# A minibinder against a Paracoccus TfoX/Sxy family protein

Target, a TfoX/Sxy family protein from Paracoccus (possibly one domain of it): MPIEASFASFVSDQLDGTLTFTTKQMFGCVGLICDAGMFGLTAPSQSLYFRADDGNRQAFLDQHCEQFAYQTSRNGQRIATALNYFMIPATDLEDRELIARWAGLGLESARRSLRKPAQKARPAKTDPVASLWGL

Starting binder, 80 residues: QYSEKEREEEYQELLKLLLDEPYVPEKVINDPKIRKKAAKLVDIFLEAKKTGDYDDVFDIYIENEEEMDELSEAIRKALQ

The site lies mostly on the target's strands and loops. Binder helix 4 covers a hydrophobic patch that includes target M26, F27, I33 and M38, with F58 at its center and salt bridges to target K24 and R51 alongside. Binder helix 1 runs past target F27 and S73. All structures here are models, and every outcome is a prediction drawn from them rather than a measurement.

Each mutant is built on the current lead, initially the starting binder, and compared with it. Residues belong to the binder unless marked as the target's.

## Helices 1 and 4 and their surroundings

The mutant combining L14Y, Y54D and D56V is predicted to bind far worse. L14 in helix 1 only grazes target F27, while in the loop before helix 4, Y54 has no stable partner and D56 rests on target L83. The mutant cannot be placed reliably on the target, so contacts do not show which mutation is responsible.

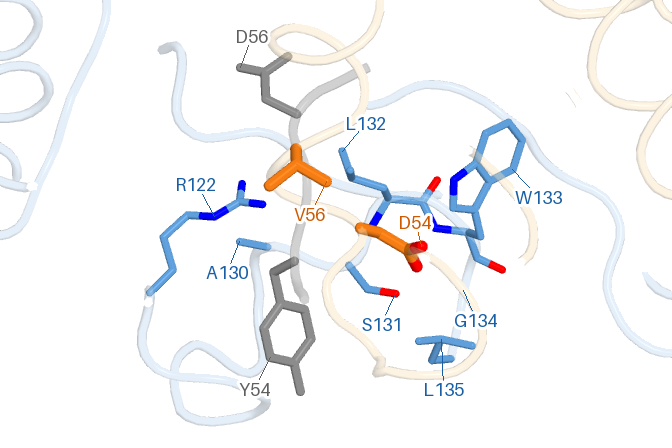
Y54D and D56V laid onto the earlier pose near target R122 and A130 to L135, with old side chains gray, new ones orange and target residues blue. Only one of the repeated predictions is pictured each time, with dashes for its possible hydrogen bonds; a bond that most other predictions lack is treated as absent in the text.

K16Q with F45N is favored by the calculation. In helix 1, K16 sits near the like charge of target R78; neutral Q16 instead lies against target S73 and hydrogen-bonds to its backbone. Position 45 in helix 3 gives up a marginal touch on target F27. As the binder shifts, E9 pairs with target R74 and L17 reaches target T72. Trading repulsion for a hydrogen bond is a plausible cause, though the mutations are not separated. This mutant becomes the current lead.

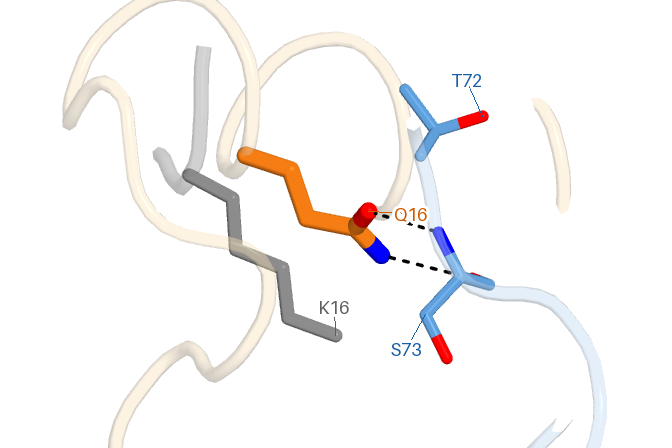
K16Q beside target T72 and S73.

Together, K49L, I62W and E63F are predicted to destabilize the complex severely, and no dependable pose emerges. In the lead, K49 in helix 3 lies near target R74; in helix 4, E63 skims target K120 and I62 fits against target M26, I33 and M38. Tryptophan may be too large for that spot.

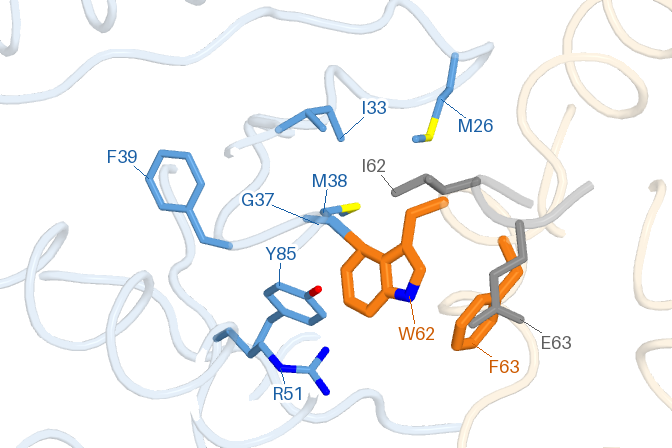
I62W and E63F with target M26, I33, M38 and R51.

The calculation strongly disfavors L17W, D53E and E65W. In helix 1, L17 spans target F27, Y70 and T72, whereas W17 meets target M26 and Y70. Loop residue 53 largely leaves target Q119 and K120. In helix 4, W65 still leans on target K24 but cannot form its salt bridge. The binder moves and V57 loses target F27 and Y70, so both packing and charge pairing may be at fault.

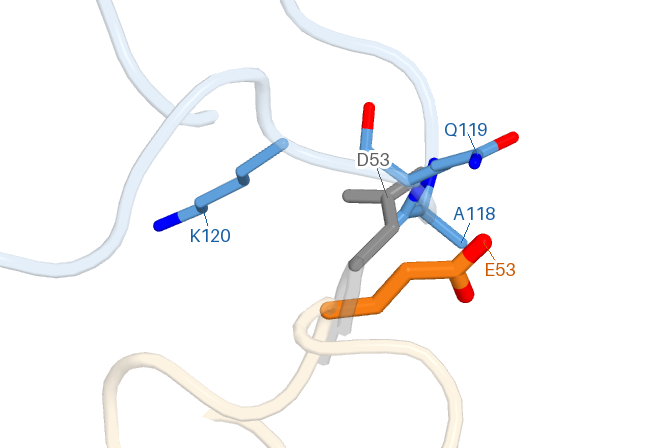
D53E near target A118, Q119 and K120.

L14D plus K49E is predicted to be very harmful. E49 turns a repulsion with target R74 into a salt bridge, but in the altered pose E9 loses that arginine and L17 leaves target F27 and T72. D14 has no lasting target contact; replacing a leucine with a charge may disturb the binder's own packing.

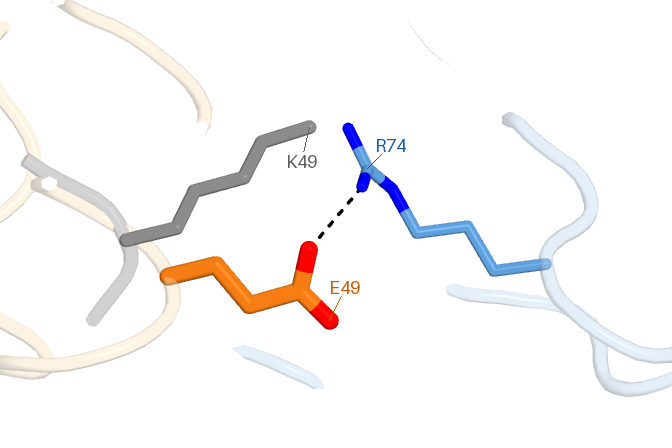
K49E and target R74, with the old binder laid onto the new pose.

A mutant carrying L17M, D20I and D59N is also predicted to bind much worse. M17 retains only target Y70. In the loop after helix 1, I20 gives up target G28 and merely brushes target C29 and Y70. In helix 4, N59 exchanges a salt bridge with target R51 for a hydrogen bond to the backbone of target M38, probably a poor trade. V57 again slips off target F27 and Y70.

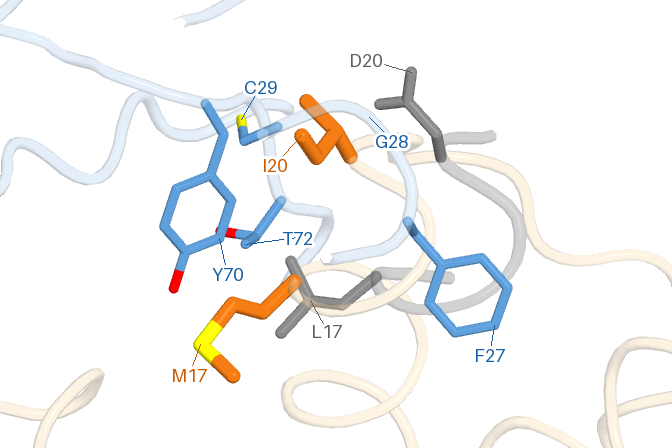
L17M and D20I among target F27, G28, C29, Y70 and T72.

## The loops and the start of helix 4

N45M with V57P is predicted to be harmless, with no gain either. Position 45 stays away from the target. Despite a shift in pose, P57 keeps valine's contacts with target F27 and Y70 and adds target L83. Proline is often tolerated at the start of a helix, which may apply here. The lead is unchanged.

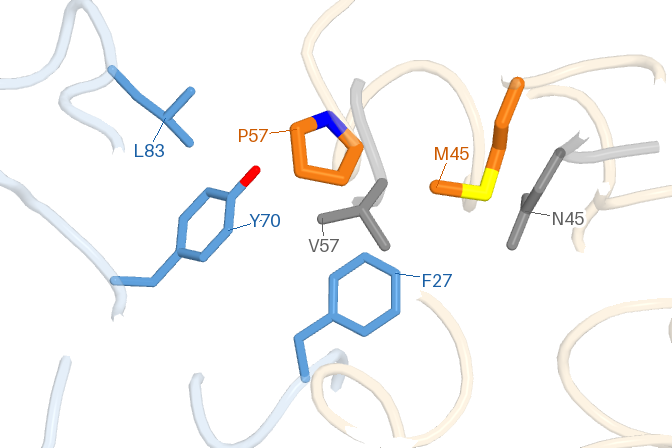
V57P and N45M, with target F27, Y70 and L83.

P22Q, D53Q and Y61W are disfavored by the calculation. Loop residue 22 moves from target R78 to target T72 and S73, and Q53 lets go of target Q119 and K120. In helix 4, Y61 covers target M26 and F27, but W61 keeps only F27. New links from Y54 to target Y70 and from D56 to target R51 apparently do not offset the lost packing, including that of V57 on target F27.

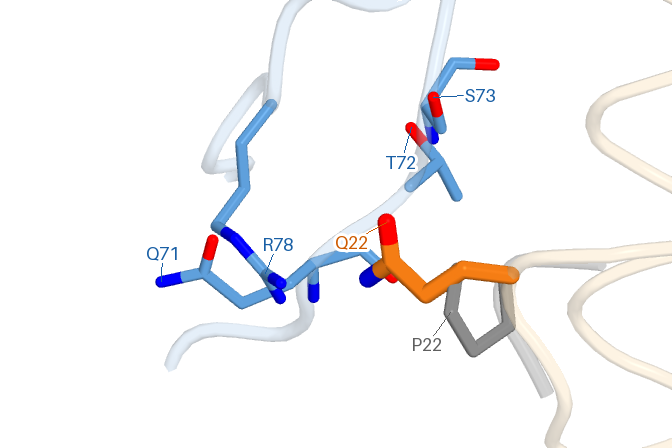
P22Q beside target Q71, T72, S73 and R78.

The combination P22I, N45M and E63D is predicted to stabilize the complex. I22 keeps proline's contact with target R78 and extends to target Q71 and T72, its branched side chain suiting their nonpolar portions. Neither M45 nor D63 holds a target contact, but loop residue D55 gains a salt bridge to target R51 and a hydrogen bond to target S113. I22 is a likely contributor, though it is not tested alone. All three mutations pass into the new lead.

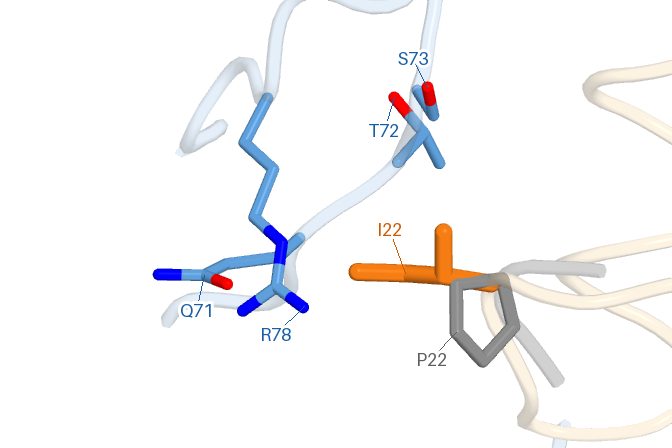
P22I beside target Q71, T72, S73 and R78.

Q12E and N64Y leave predicted binding about the same. Position 12 in helix 1 has no steady partner either way, and Y64 in helix 4 only skims target A121 and R122. In the shifted pose R7, A39 and V42 meet target W133, to no evident benefit. Neither mutation is kept.

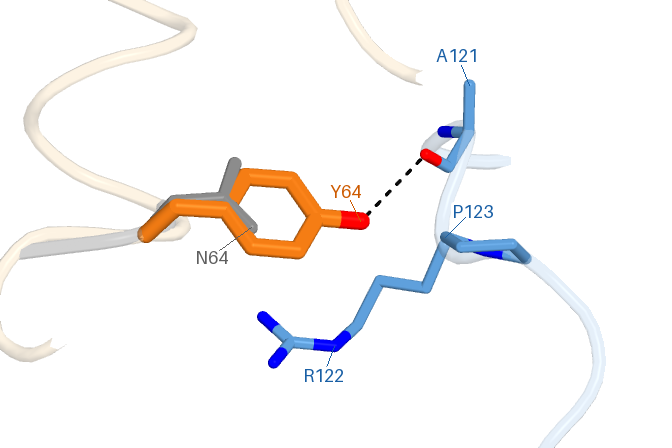
N64Y near target A121, R122 and P123, with the old binder laid onto the new pose.

With E10Y and I22Y, the binder is predicted to bind worse. Y22 keeps isoleucine's partners, adds target S73 and hydrogen-bonds to target Q71 and R78. In helix 1, however, Y10 forfeits the salt bridge to target R74, and E9 loses its hydrogen bond to target N75. Those losses may outweigh the richer contacts in the loop.

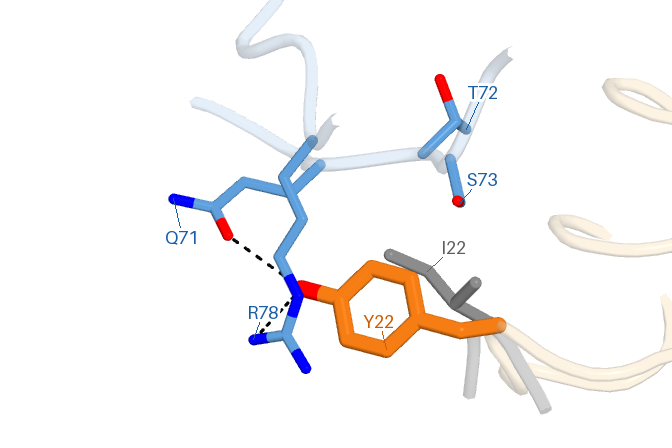
I22Y with target Q71, T72, S73 and R78.

E21K plus K50R makes no real difference to the calculation. Loop position 21 and helix 3 position 50 lack stable target contacts before and after, which may be why even a charge reversal is tolerated. The current lead stands.

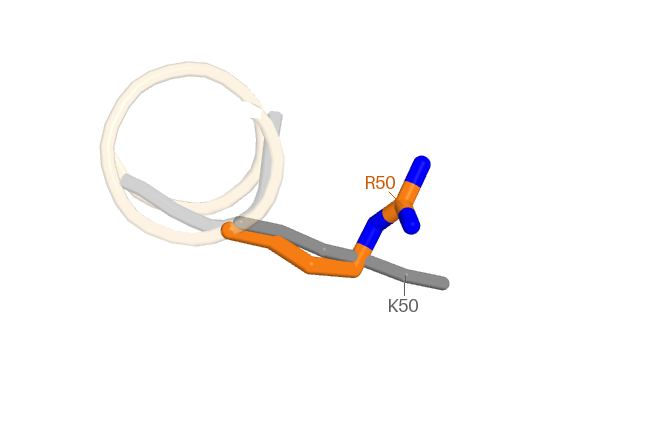
K50R, with no target residue close enough to draw.

Y11L, K50R and V57P are predicted to destabilize the complex greatly. Positions 11, in helix 1, and 50 stay off the target, yet the binder is displaced. P57 touches target L83 instead of F27 and Y70, L17 loses target F27, and Q16 loses its bond to target S73; a new salt bridge from D20 to target R78 does not rescue the mutant. K50R and V57P have each appeared in neutral mutants, so Y11L may be disrupting the fold, although V57P now has a different background.

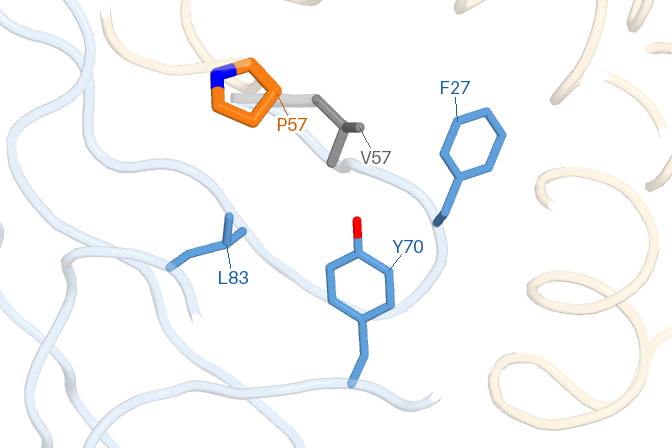
V57P near target F27, Y70 and L83.

Q16H with I22V is predicted to be harmful. H16 still lies on target T72 and S73 but lacks the backbone hydrogen bond. The shorter V22 keeps target R78 and no longer reaches target Q71 or T72. The pose shifts, and either loss could explain the decline.

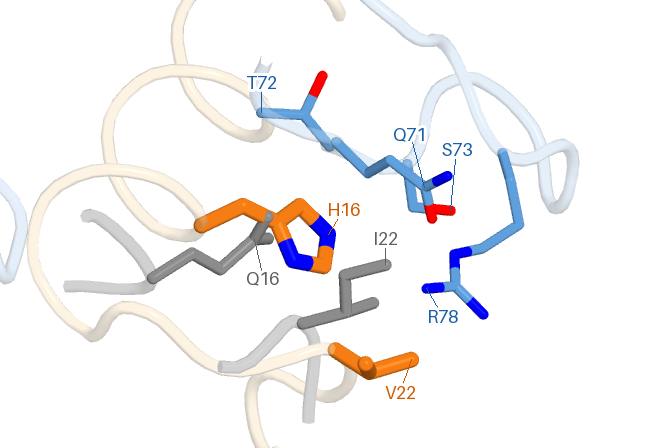
I22V and Q16H along target Q71, T72, S73 and R78.

## The rim around target F27 and G28

L17F and K49R are heavily disfavored by the calculation. F17 holds target F27 and Y70 but not T72, and R49 preserves the like-charge contact with target R74. As the binder moves, D20, D56 and V57 lose target G28, L83 and F27 respectively. Taken with the tryptophan and methionine mutants, this suggests that leucine's shape matters at 17, though each replacement comes with other mutations.

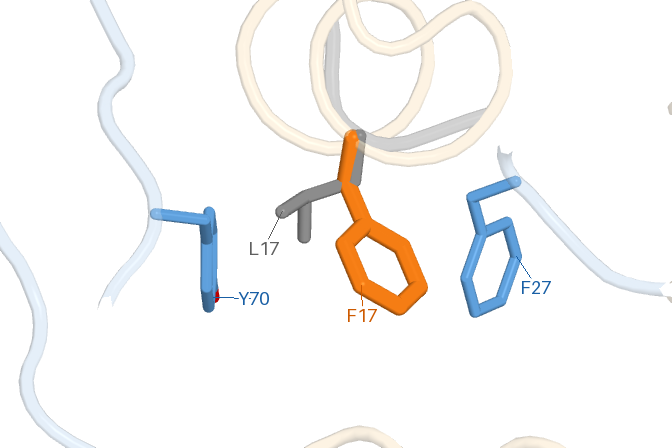
L17F with target F27 and Y70, the old binder laid onto the new pose.

The pair E10A and L18I is predicted to bind worse. A10 cannot make the salt bridge to target R74, while I18 in helix 1 stays on target F27. M68 gains target F27, but E9 loses target N75, L17 loses target T72 and D55 loses target R51. This echoes the E10Y mutant and suggests that the acid is useful.

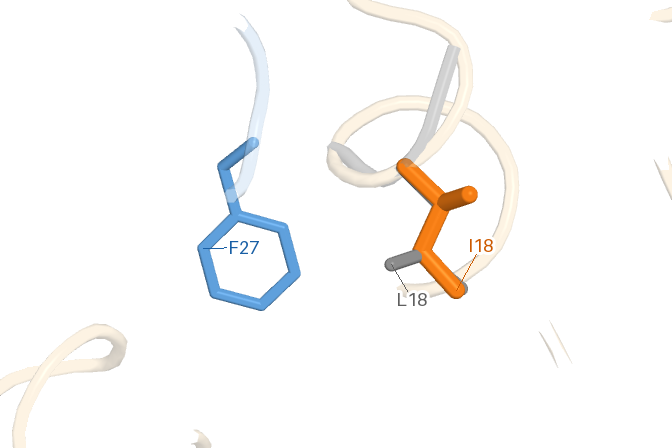
L18I against target F27.

E13R with D20E is predicted to be neutral. In helix 1, R13 swaps packing on target T72 and a salt bridge to target R74 for a hydrogen bond to target Y70. The pose changes, and E10 also loses that arginine, while K49 is relieved of it. The longer E20 adds target F27 and a hydrogen bond to the backbone of target G28. Gains and losses may cancel, and neither mutation is retained.

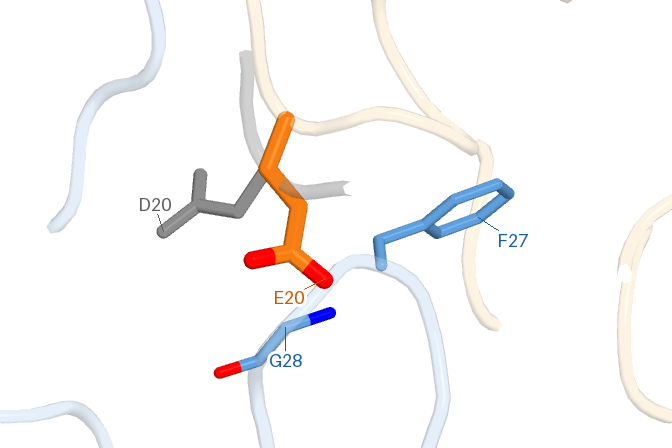
D20E beside target F27 and G28.

D20L and D56I are predicted to do great harm. L20 extends its packing from target G28 to target F27 and P44, but I56 leaves target L83. In the new pose, D55 loses target R51 and S113, and V57 loses target Y70. As with the earlier valine, a branched hydrophobic residue at 56 may unsettle the loop leading into helix 4.

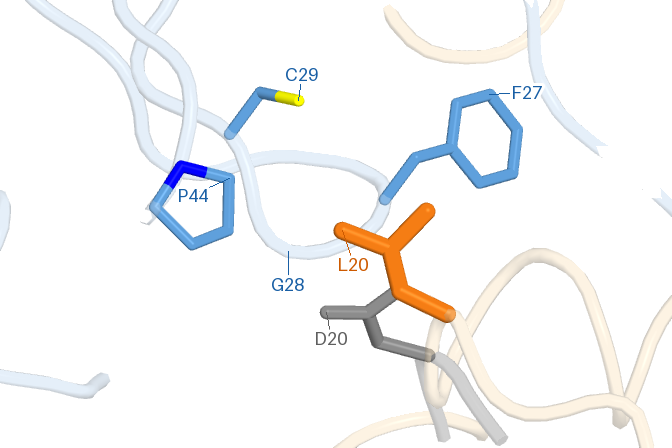
D20L among target F27, G28, C29 and P44.

D20G, K50R and N64Y are predicted to be neither helpful nor harmful. G20 drops the contact with target G28, and R50 and Y64 find no steady partners. With a shift, E13 hydrogen-bonds to target T72 and M68 meets target F27. The side chain at 20 thus looks dispensable, and the lead stays as it is.

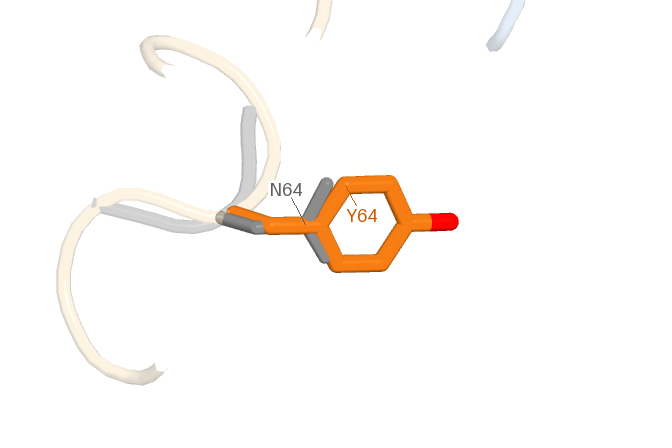
N64Y, with no target residue near enough to draw.

## The complex

The best design overall carries K16Q, P22I, F45M and E63D. It has a confidently modeled interface and is predicted to bind far better than the starting binder.

Final sequence: QYSEKEREEEYQELLQLLLDEIYVPEKVINDPKIRKKAAKLVDIMLEAKKTGDYDDVFDIYIDNEEEMDELSEAIRKALQ

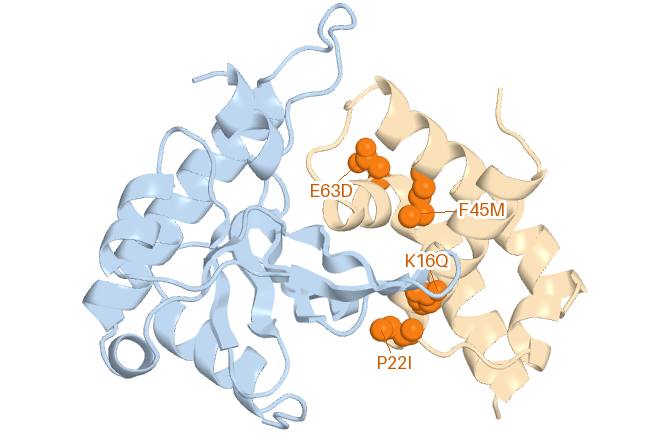
The final complex, with the target pale blue, the binder pale orange and side chains that differ from the start as orange spheres.

## What the target wants

The predictions favor a hydrophobic center of closely fitted side chains. F58, which is never mutated, sits among target M26, F27, C29, M38, L41, F68 and L83. Around it, I62 meets target M26, I33 and M38, while L17, L18, V57 and Y61 surround target F27. Packing by 17 and 57 on that phenylalanine is often lost in disfavored mutants.

At the edges, the predictions favor acids facing the target's basic residues: E9, E10 and E13 for target R74, D55 for target R51 and K116, D59 for target R51, and E65 and D69 for target K24. The R74 pairings can be traded away, apparently when other contacts compensate. Along target Q71 to S73, they favor a neutral hydrogen-bonding glutamine at 16 and an isoleucine at 22 that also reaches target R78.

Substitutions to avoid, with the caution that all are judged in combination, are replacements of L17, tryptophan at 61, 62 or 65, removal of the acid at 10 or 59, and aliphatic residues at 20 or 56. Y11, L14 and K49 are also best left alone despite offering the target little, whereas positions 12, 21, 50 and 64 appear tolerant.